Target: Importin N-terminal domain-containing protein from Diploscapter pachys, possibly one domain of it: MVDIEKAAQQLLSVLEKTVSQNPQDQKAALDFLEQAAVHDFPTFVQCLAIILNTGACQSFVRQAAGIQLKNALSAKDDETRNTCIQRWISLPEATRISIKQHVMGTLGTEPYHPSIAAQCVKAIACAELPTGLWPDVISLLMGNVPSPQSGEMLKKSSLEALGYICQEIDANVGLETTALQAYSLETS

Starting binder, a 68-residue minibinder: NRKKLEKEIYRLERKLKIVLEIYEQLLEALEKISDPALKDEIEELLENIEKVIERLEKKLDKDRKKEE

Computed backbone of the complex, before any changes:
């Protein structure tokens, strides 16, 4: 039985160390993230979504969580990307719903730019829409735009998410590499 | 090779369907919105989506010709 709150607190401290000036601390943090994803993927992505949606967390920690979540669904080569997508689809439905609620709830709350939650929406939508899952994601994002209840940040991040979805669908290979991806052991 | 091409055509067709849905909903929203700044942002997004549609249609056309 997994205590999600304790797991999220541990993962938060690990994410803080990903930008440590001590190379051994940084490497240990990155190794921990890799192992956590392998050992208990459902807990890993749930905790990432919770941290992303935690306004009290420092912005760089929220960004790191979102980058890890987005990268869990992404890859440059088609075979690795398909494997990541199948791993996501294999999650319990309740887990996928919880993560989507956290990611959607993050839109409009990020004091940094660009929105990492918008990139997470894109990654999940591109994994789920082709198979008929998450059929209302486009309507939900569009609903934020004309609503007088939506602040400017929510409208902008919702439009960013729609744009990212279209870009990823184009198979226009993303030229952006995340900081964690840039530090990965690509030679391995 | 023919089965790989058929899968690619199917994937492109599904992608185009999703992008066209986004395009159509943005057009509908544009008709209902009066805020000039928001309309400008939506119009810019529509222009970018039009380019995506054009690229998908070109790739689809090329792949369909290879299938023949």
């Amino acid at each position: 039985m997994v205590d999600i709150e304790k797991a999220a607190q541990q993962l938060l401290s690990v994410l803080e160390k990903t930008v440590s000036q001590n190379p051994q601390d940084q490497k240990a943090a990155l190794d921990f993230l890799e192992q956590a994803a392998v050992h208990d993927f459902p807990t890993f992505v749930q905790c990432l979504a919770i941290i992303l949606n935690t306004g009290a967390c420092q912005s760089f920690v929220r960004q790191a969580a979102g980058i890890q979540l987005k990268n869990a669904l992404s890859a440059k080569d088609d075979e690795t990307r398909n494997t990541c997508i199948q791993r996501w689809i294999s999650l319990p439905e309740a887990t996928r719903i919880s993560i989507k609620q956290h990611v959607m709830g993050t839109l409009g709350t990020e004091p940094y730019h660009p929105s990492i939650a918008a990139q997470c929406v894109k990654a999940i939508a591109c994994a789920e829409l082709p198979t008929g899952l998450w059929p209302d994601v486009i309507s939900l994002l569009m609903g934020n735009v004309p609503s007088p209840q939506s602040g400017e940040m929510l409208k902008k991040s919702s439009l960013e998410a729609l744009g990212y979805i279209c870009q990823e669908i184009d198979a226009n290979v993303g030229l952006e590499t995340t900081a964690l991806q840039a530090y990965s052991l690509e030679t391995s | 090779n023919r089965k790989k091409l058929e899968k690619e055509i199917y994937r492109l067709e599904r992608k185009l369907k999703i992008v066209l849905e986004i395009y159509e909903q943005l057009l509908e929203a544009l008709e209902k919105i009066s805020d000039p700044a928001l309309k400008d942002e939506i119009e810019e997004l529509l222009e970018n989506i039009e380019k995506v549609i054009e690229r998908l249609e070109k790739k689809l056309d090329k792949d369909r010709k290879k299938e023949e």

The structures here are computer models, and every binding effect is a prediction scored from those modelled interfaces, not a measurement.

K59L, late in helix 2

Problem: How does K59L alter the way the binder recognises the target?

Solution: Recognition is predicted to improve, so L59 is carried forward into the running best. In the starting design, K59 makes no lasting contact with the target. L59 lightly meets the target's V173 and T177, while at the other end of the binder N1 and K4 settle against the target's Y183. E8 also comes near E176, a like charge. A likely reason for the gain is that an uncharged side chain suits the surface around V173 better than lysine does.

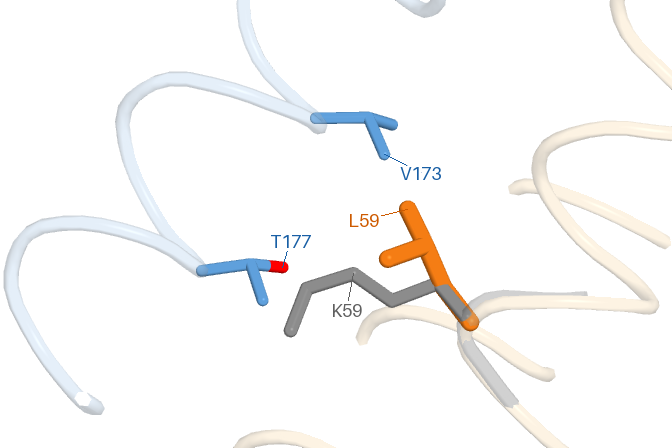
K59L beside the target's V173 and T177, with the old side chain in gray, the new one in orange and the target's residues in blue. Only one of the repeated predictions is pictured each time, with dashes for its possible hydrogen bonds; only those that persist from model to model count as bonds in the text.

L59T, the same position again

Problem: Would you please tell me where the L59T variant stands relative to the running best in terms of binding the target?

Solution: It is predicted to be level with the running best, which keeps L59. The threonine gives up the light contact with the target's V173 and T177. Binder residue N1 also leaves Y183, and I22 leaves I165. Since these losses cost nothing visible, the earlier gain at this position may owe more to removing lysine's charge than to leucine's own contacts.

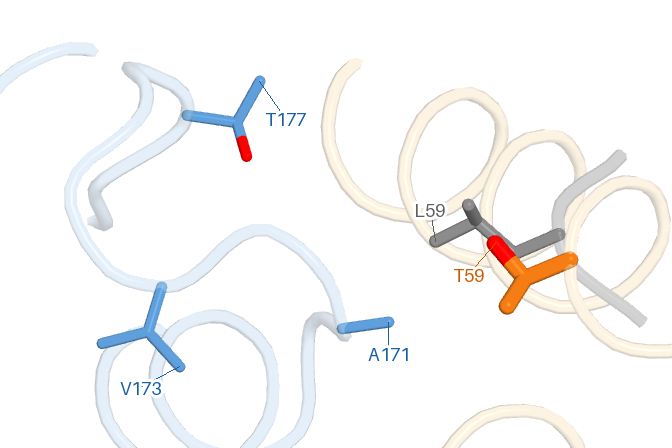
L59T near the target's A171, V173 and T177.

V52I and R55K, one helical turn apart

Problem: quick q: do V52I and R55K together make the binder bind the target better?

Solution: Yes, predicted binding goes up, and both substitutions join the running best. On helix 2, V52 rests against the target's D170. The longer I52 keeps that contact and also reaches C166. At 55, lysine replaces arginine and holds the same salt bridge with D170, so the positive charge is still answered. The extra hydrophobic reach of I52 is a plausible contributor, but the two changes arrive together and neither can claim the credit.

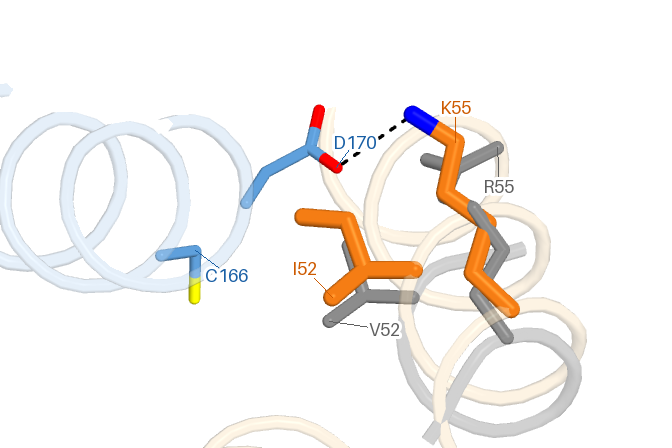
V52I and R55K with the target's C166 and D170.

K15H, I18A and L38I, across both helices

Problem: Would K15H, I18A and L38I together strengthen how the binder grips the target?

Solution: No, the grip is predicted to weaken, and the running best stands. H15 still lies against the target's I169 but loses lysine's salt bridge with E176, which the binder's R11 picks up instead. I18 sits against L129 and I169, whereas A18 only grazes I138 and I169. I38 trades light contacts with V145, K155 and L159 for K156, and Q25 loses its hydrogen bond to S139. The small alanine probably fills the surface near L129 less well, though the trio hides each share.

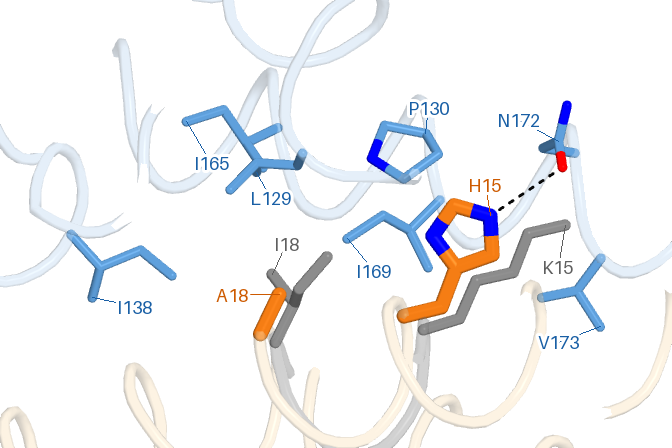
K15H and I18A among the target's L129, P130, I138, I165, I169, N172 and V173.

R14K and Q25E, on helix 1

Problem: Comment on whether R14K with Q25E favours or disfavours binding to the target.

Solution: It is predicted to do neither, so the running best is unchanged. The side chain of R14 hydrogen-bonds to the backbone of the target's L129 and P130 and lies against P130; K14 keeps only the contact with P130. Q25 bonds to S139 and rests on M142, while E25 keeps M142 alone. Hydrogen bonds disappear at both positions without a predicted penalty, perhaps because the remaining contacts hold the helix well enough.

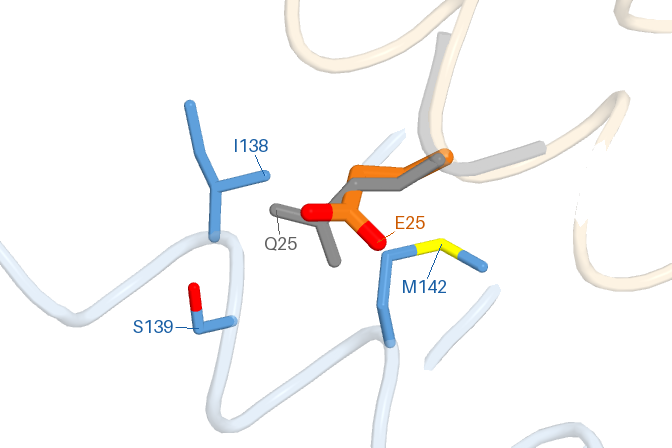
Q25E beside the target's I138, S139 and M142.

E8R, Q25E and L59A, from end to end

Problem: How do E8R, Q25E and L59A together alter the way the binder recognises the target?

Solution: Recognition is predicted to stay about the same, and none of the three is kept. E8 lies against the target's E176 and L180, with its charge facing a like one; R8 has no lasting contact. E25 again loses the hydrogen bond to S139 but stays on M142. A59 keeps only a light touch on V173, where L59 also met T177. Elsewhere, I33 gains V145 and K55 gains V173. These gains may offset the losses, but the contacts don't settle it.

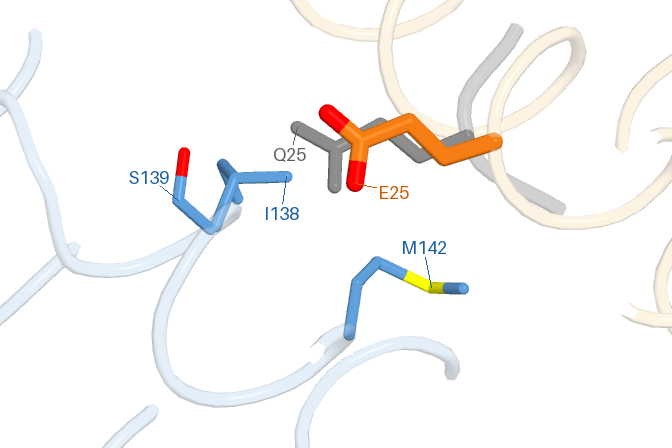
Q25E beside the target's I138, S139 and M142.

L26V, I42L and K51R, one on helix 1 and two on helix 2

Problem: Would you please tell me where the variant with L26V, I42L and K51R stands relative to the running best in terms of binding the target?

Solution: It is predicted to be ahead, and all three substitutions are carried forward. V26 stays against the target's M142, as L26 did. I42 rests on L159; L42 holds that contact and adds V145. Residue 51 has no lasting contact as either lysine or arginine. Nearby, Q25 gains S139, E41 gains L159 and K55 gains V173, while K15 loses its salt bridge with E176. The added hydrophobic contact at 42 is a reasonable suspect, but the trial doesn't isolate it.

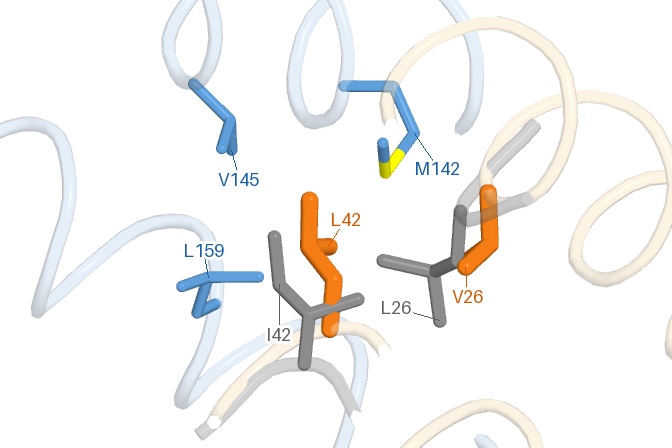
I42L and L26V with the target's M142, V145 and L159.

R11K, I33L and L38N, including the loop

Problem: quick q: do R11K, I33L and L38N together make the binder bind the target better?

Solution: No, it is predicted to bind worse, and the running best stays. R11 lightly meets the target's N172; K11 lightly meets E176 instead. In the loop, I33 sits firmly on P146, while L33 only skims V145 and P146. On helix 2, L38 lies against V145, but N38 moves to K155. K15 regains a salt bridge with E176, which evidently doesn't rescue the variant. Putting a polar asparagine where leucine met V145 may well hurt, though the blame can't be divided.

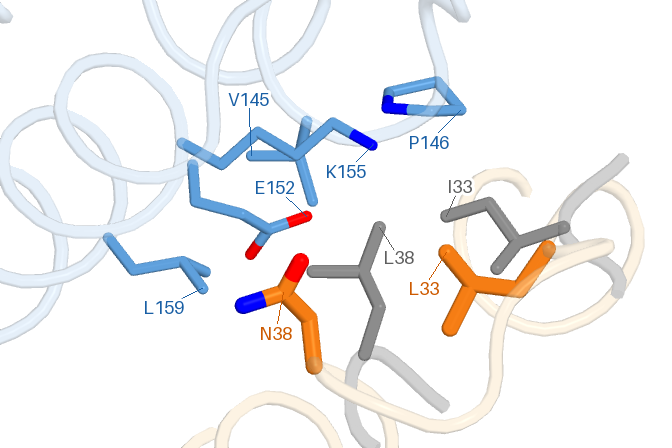
L38N and I33L near the target's V145, P146, E152, K155 and L159.

E8S, early in helix 1

Problem: Would E8S strengthen how the binder grips the target?

Solution: No, binding is predicted to stay roughly where it was, and E8 remains. In the running best, E8 has no lasting contact with the target. S8 lightly meets L180, and K15 gains a contact with N172. Neither addition registers as a benefit, perhaps because a small polar serine offers little to a hydrophobic leucine.

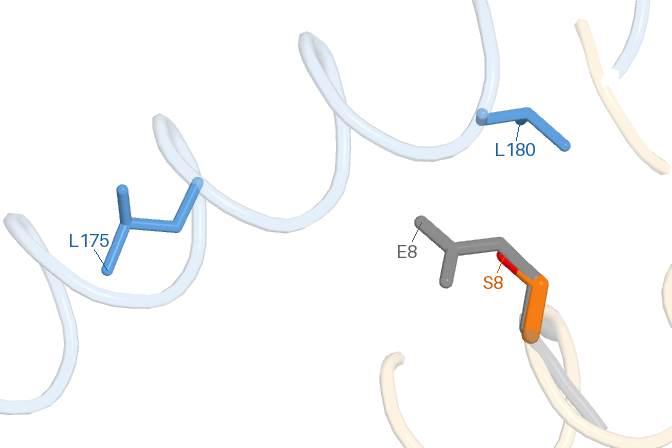
E8S near the target's L175 and L180.

R14K, Q25E and I33V, helix 1 and the loop

Problem: Comment on whether R14K, Q25E and I33V together favour or disfavour binding to the target.

Solution: They are predicted to do neither, and the running best is kept. The side chain of K14 still hydrogen-bonds to the backbone of the target's P130, though no longer to that of L129. E25 stays against I138, S139 and M142 but loses glutamine's hydrogen bond to S139. V33 rests on P146 just as I33 does. With most contacts preserved, a level result is unsurprising; valine is smaller than isoleucine but equally hydrophobic.

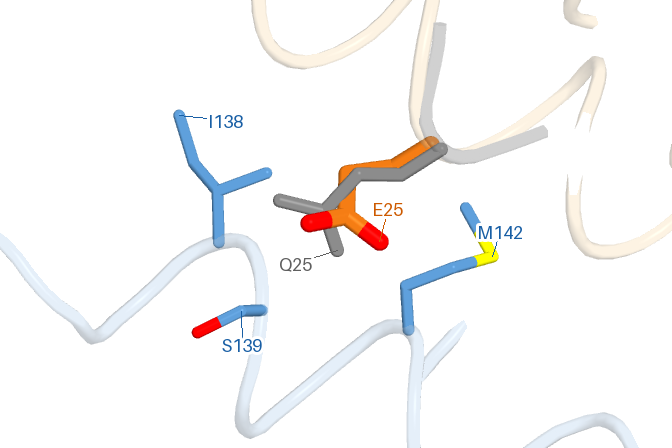
Q25E beside the target's I138, S139 and M142.

E21D, E41V and K55Y, with two charges removed

Problem: How do E21D, E41V and K55Y together alter the way the binder recognises the target?

Solution: Recognition is predicted to worsen, so none is adopted. The whole binder settles differently on the target. D21 only grazes I138, which E21 met more fully. V41 keeps L159 and adds A179, L180 and Y183. Y55 still touches D170 but loses lysine's salt bridge with it, along with the contact with V173. Binder residues I18 and L56 also leave I169 and V173. Losing the positive charge opposite D170 is a likely cost, but the shift and the three changes are entangled.

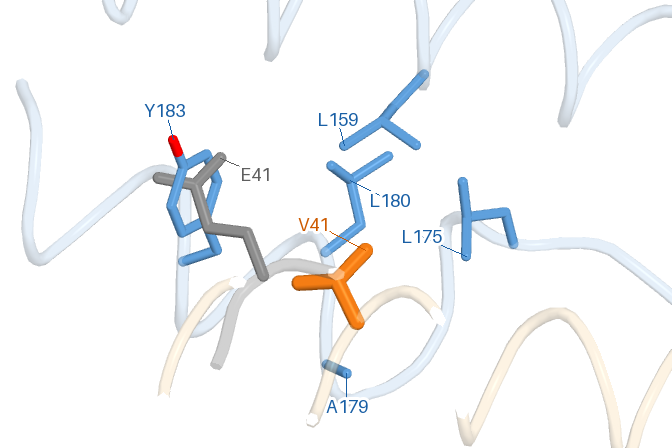
E41V near the target's L159, L175, A179, L180 and Y183.

R14K, on its own

Problem: Would you please tell me where the R14K variant stands relative to the running best in terms of binding the target?

Solution: It is predicted to be level, and R14 stays in the running best. The arginine's side chain hydrogen-bonds to the backbone of both L129 and P130 on the target; the lysine's keeps only P130. E8 gains L180, while K55 loses V173. Lysine carries the same positive charge and is still long enough to reach this loop, which may be why the swap is tolerated.

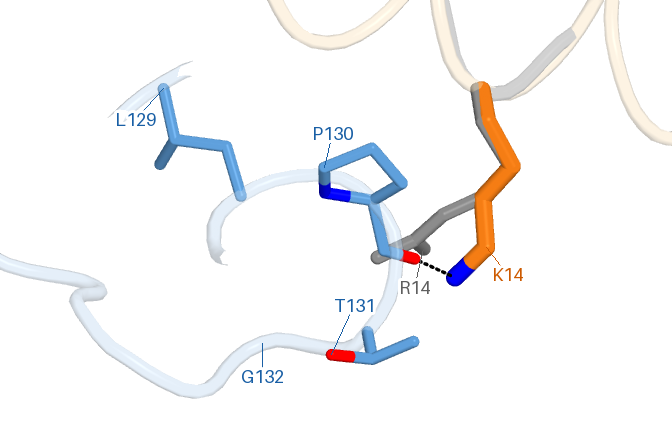
R14K near the target's L129, P130, T131 and G132.

K15R, Q25E and L56I, three contact positions

Problem: quick q: do K15R, Q25E and L56I together make the binder bind the target better?

Solution: No, predicted binding stays about the same, and the running best is unchanged. R15 keeps the contact with the target's I169 and adds a salt bridge with E176. E25 holds I138, M142 and its hydrogen bond to S139, though it no longer rests against S139. I56 stays on V173. There are other gains: N1 bonds to Y183 through its own backbone, the side chain of K55 bonds to the backbone of D170, and L59 meets T177. The contacts alone would suggest some benefit; they don't explain why none is predicted.

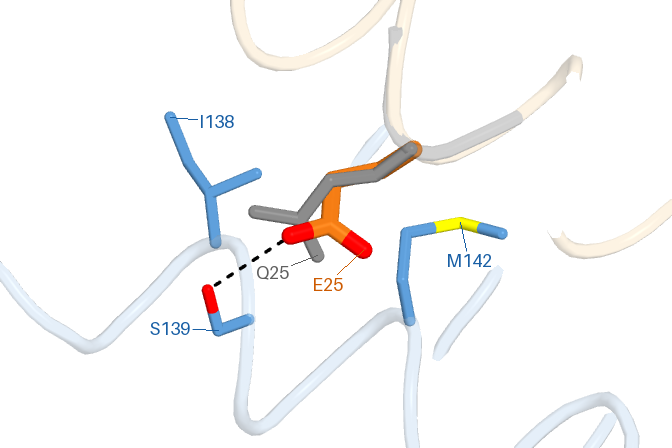
Q25E beside the target's I138, S139 and M142.

K15R and L56I, without the change at 25

Problem: Would K15R and L56I together strengthen how the binder grips the target?

Solution: No, binding is predicted to stay roughly where it was, and neither is kept. R15 again lies against the target's I169 and forms a salt bridge with E176, which K15 lacks in the running best. I56 rests on V173, as L56 does. The extra salt bridge brings no visible gain, possibly because a charge pair exposed to water is worth little overall.

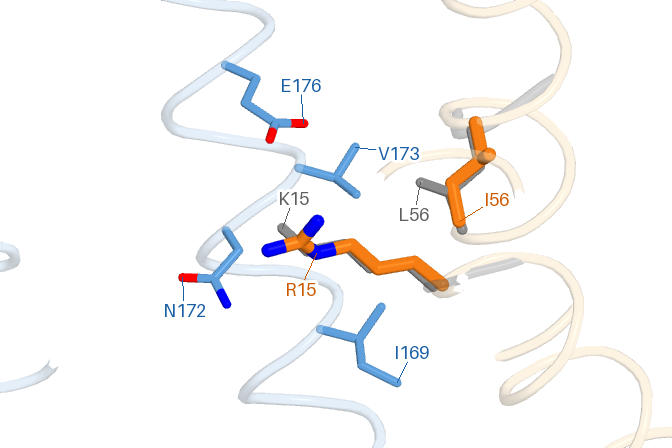
K15R and L56I with the target's I169, N172, V173 and E176.

V19M and K62E, one in contact and one outside

Problem: Comment on whether V19M with K62E favours or disfavours binding to the target.

Solution: It is predicted to do neither, so V19 and K62 remain. On helix 1, V19 rests against the target's I169; the longer M19 keeps that contact and adds C166. Late in helix 2, residue 62 has no lasting contact as lysine or as glutamate. Methionine is hydrophobic like valine, which probably explains why the site accepts it, but its extra reach doesn't show up as a gain.

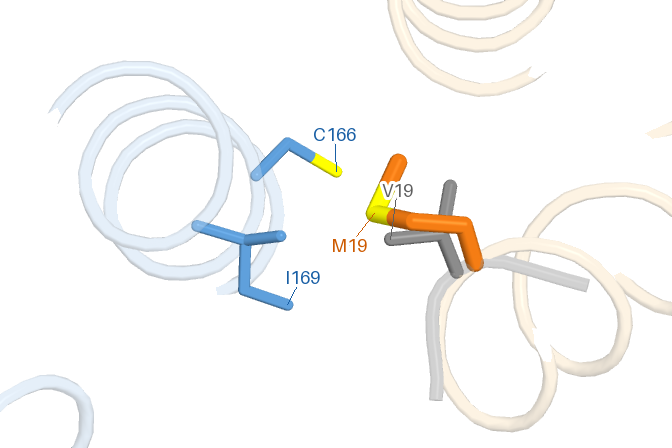
V19M with the target's C166 and I169.

K3N, L12Y and I18V, all on helix 1

Problem: How do K3N, L12Y and I18V together alter the way the binder recognises the target?

Solution: Recognition is predicted to worsen, and the running best stands. Residue 3 has no lasting contact before or after. At 12, leucine and tyrosine alike only brush the target's V173. I18 lies against L129, P130 and I169; V18 keeps L129 and I169 but loses P130. A29 gains P146. The shorter valine may leave the surface near P130 less well covered, though L12Y or K3N could also be responsible.

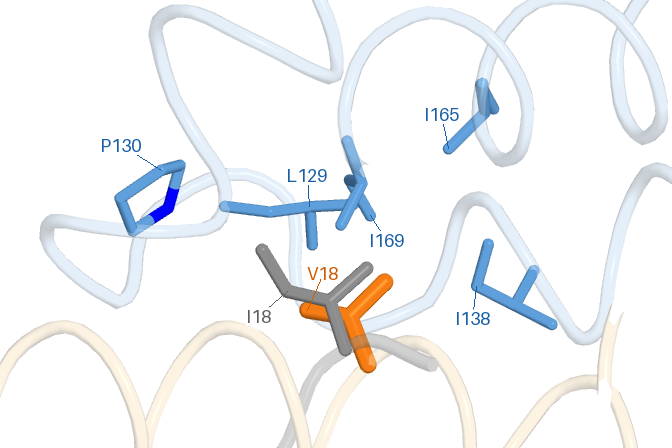
I18V among the target's L129, P130, I138, I165 and I169.

I33Y, in the loop between the helices

Problem: Would you please tell me where the I33Y variant stands relative to the running best in terms of binding the target?

Solution: It is predicted to be behind, so I33 is retained. I33 rests on the target's P146. Y33 does too, and adds V145, K155 and a hydrogen bond to K155. Around it, L38 swaps V145 for K155 and K156, and E41 loses L159. Here a single substitution is responsible, and it worsens the prediction despite making more contacts of its own. The bulk of tyrosine may disturb its neighbours on helix 2.

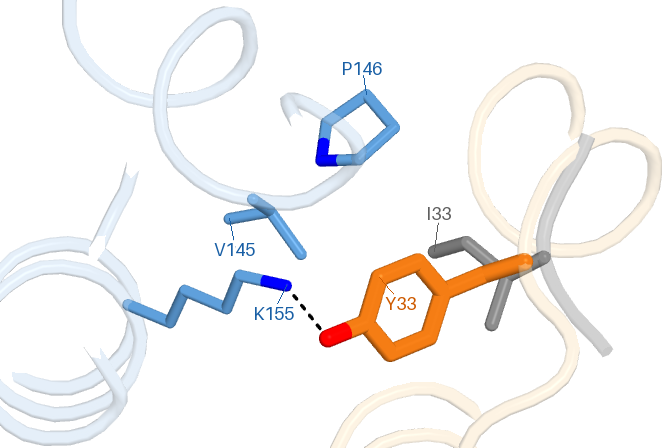
I33Y with the target's V145, P146 and K155.

K62E, on its own

Problem: quick q: does K62E make the binder bind the target better?

Solution: No, predicted binding stays about the same, and K62 is kept. Neither the lysine nor the glutamate has a lasting contact with the target. Reversing the charge makes no visible difference, most simply because the side chain lies away from the interface.

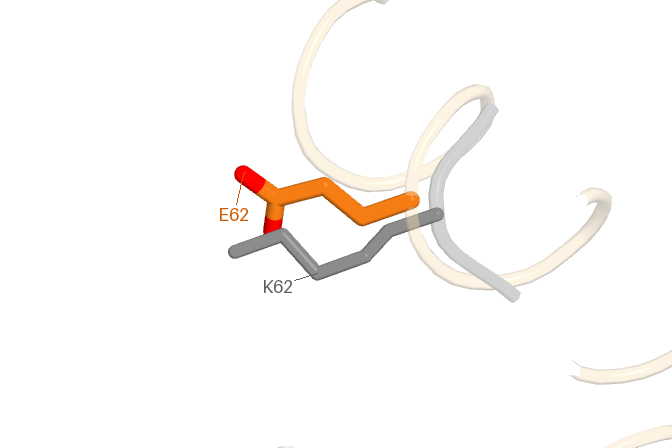
K62E, with no target residue close enough to be drawn.

The overall best

The best design is the running best set by L26V, I42L and K51R, on top of K59L, V52I and R55K. It is predicted to bind far better than the starting design, and its modelled interface is a confident one.

Final binder: NRKKLEKEIYRLERKLKIVLEIYEQVLEALEKISDPALKDELEELLENIERIIEKLEKLLDKDRKKEE

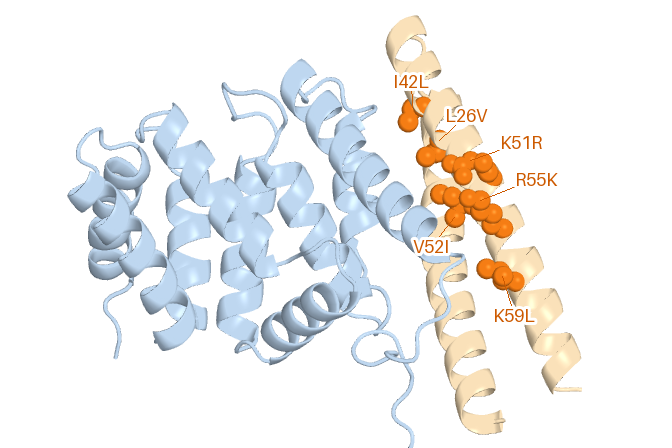
The whole final complex, with the target in pale blue, the binder in pale orange and the side chains that differ from the start as orange spheres.

What this target wants from a binder

The predictions favour a hydrophobic stripe along both helices. On helix 1, I18, V19, I22 and V26 face the target's L129, I169, I138, C166 and M142. On helix 2, L38, L42, I49, I52, L56 and L59 cover V145, L159, C166 and V173. Isoleucine looks like the safe choice at 18, since both variants with a smaller residue there fare worse, though always alongside other changes. Leucine is likewise best kept at 38, with the same doubt. Valine or methionine at 19, and leucine or isoleucine at 56, appear interchangeable.

The loop position 33 needs a modest hydrophobic residue against P146. Isoleucine serves, valine is tolerated in combination, and tyrosine is best avoided.

At 55, a positive charge facing D170 is favoured; the variant with tyrosine there fares worse, in company. Lysine works as well as arginine at 14, and arginine can replace lysine at 15. Glutamate is tolerated at 25 in every combination tried. At 59, the predictions favour leucine over lysine, yet threonine does equally well, so avoiding the lysine seems to matter most. Positions 8 and 62 are permissive and offer little to gain.

Above all, extra contacts are no guarantee: tyrosine at 33 adds several and is still predicted to bind worse.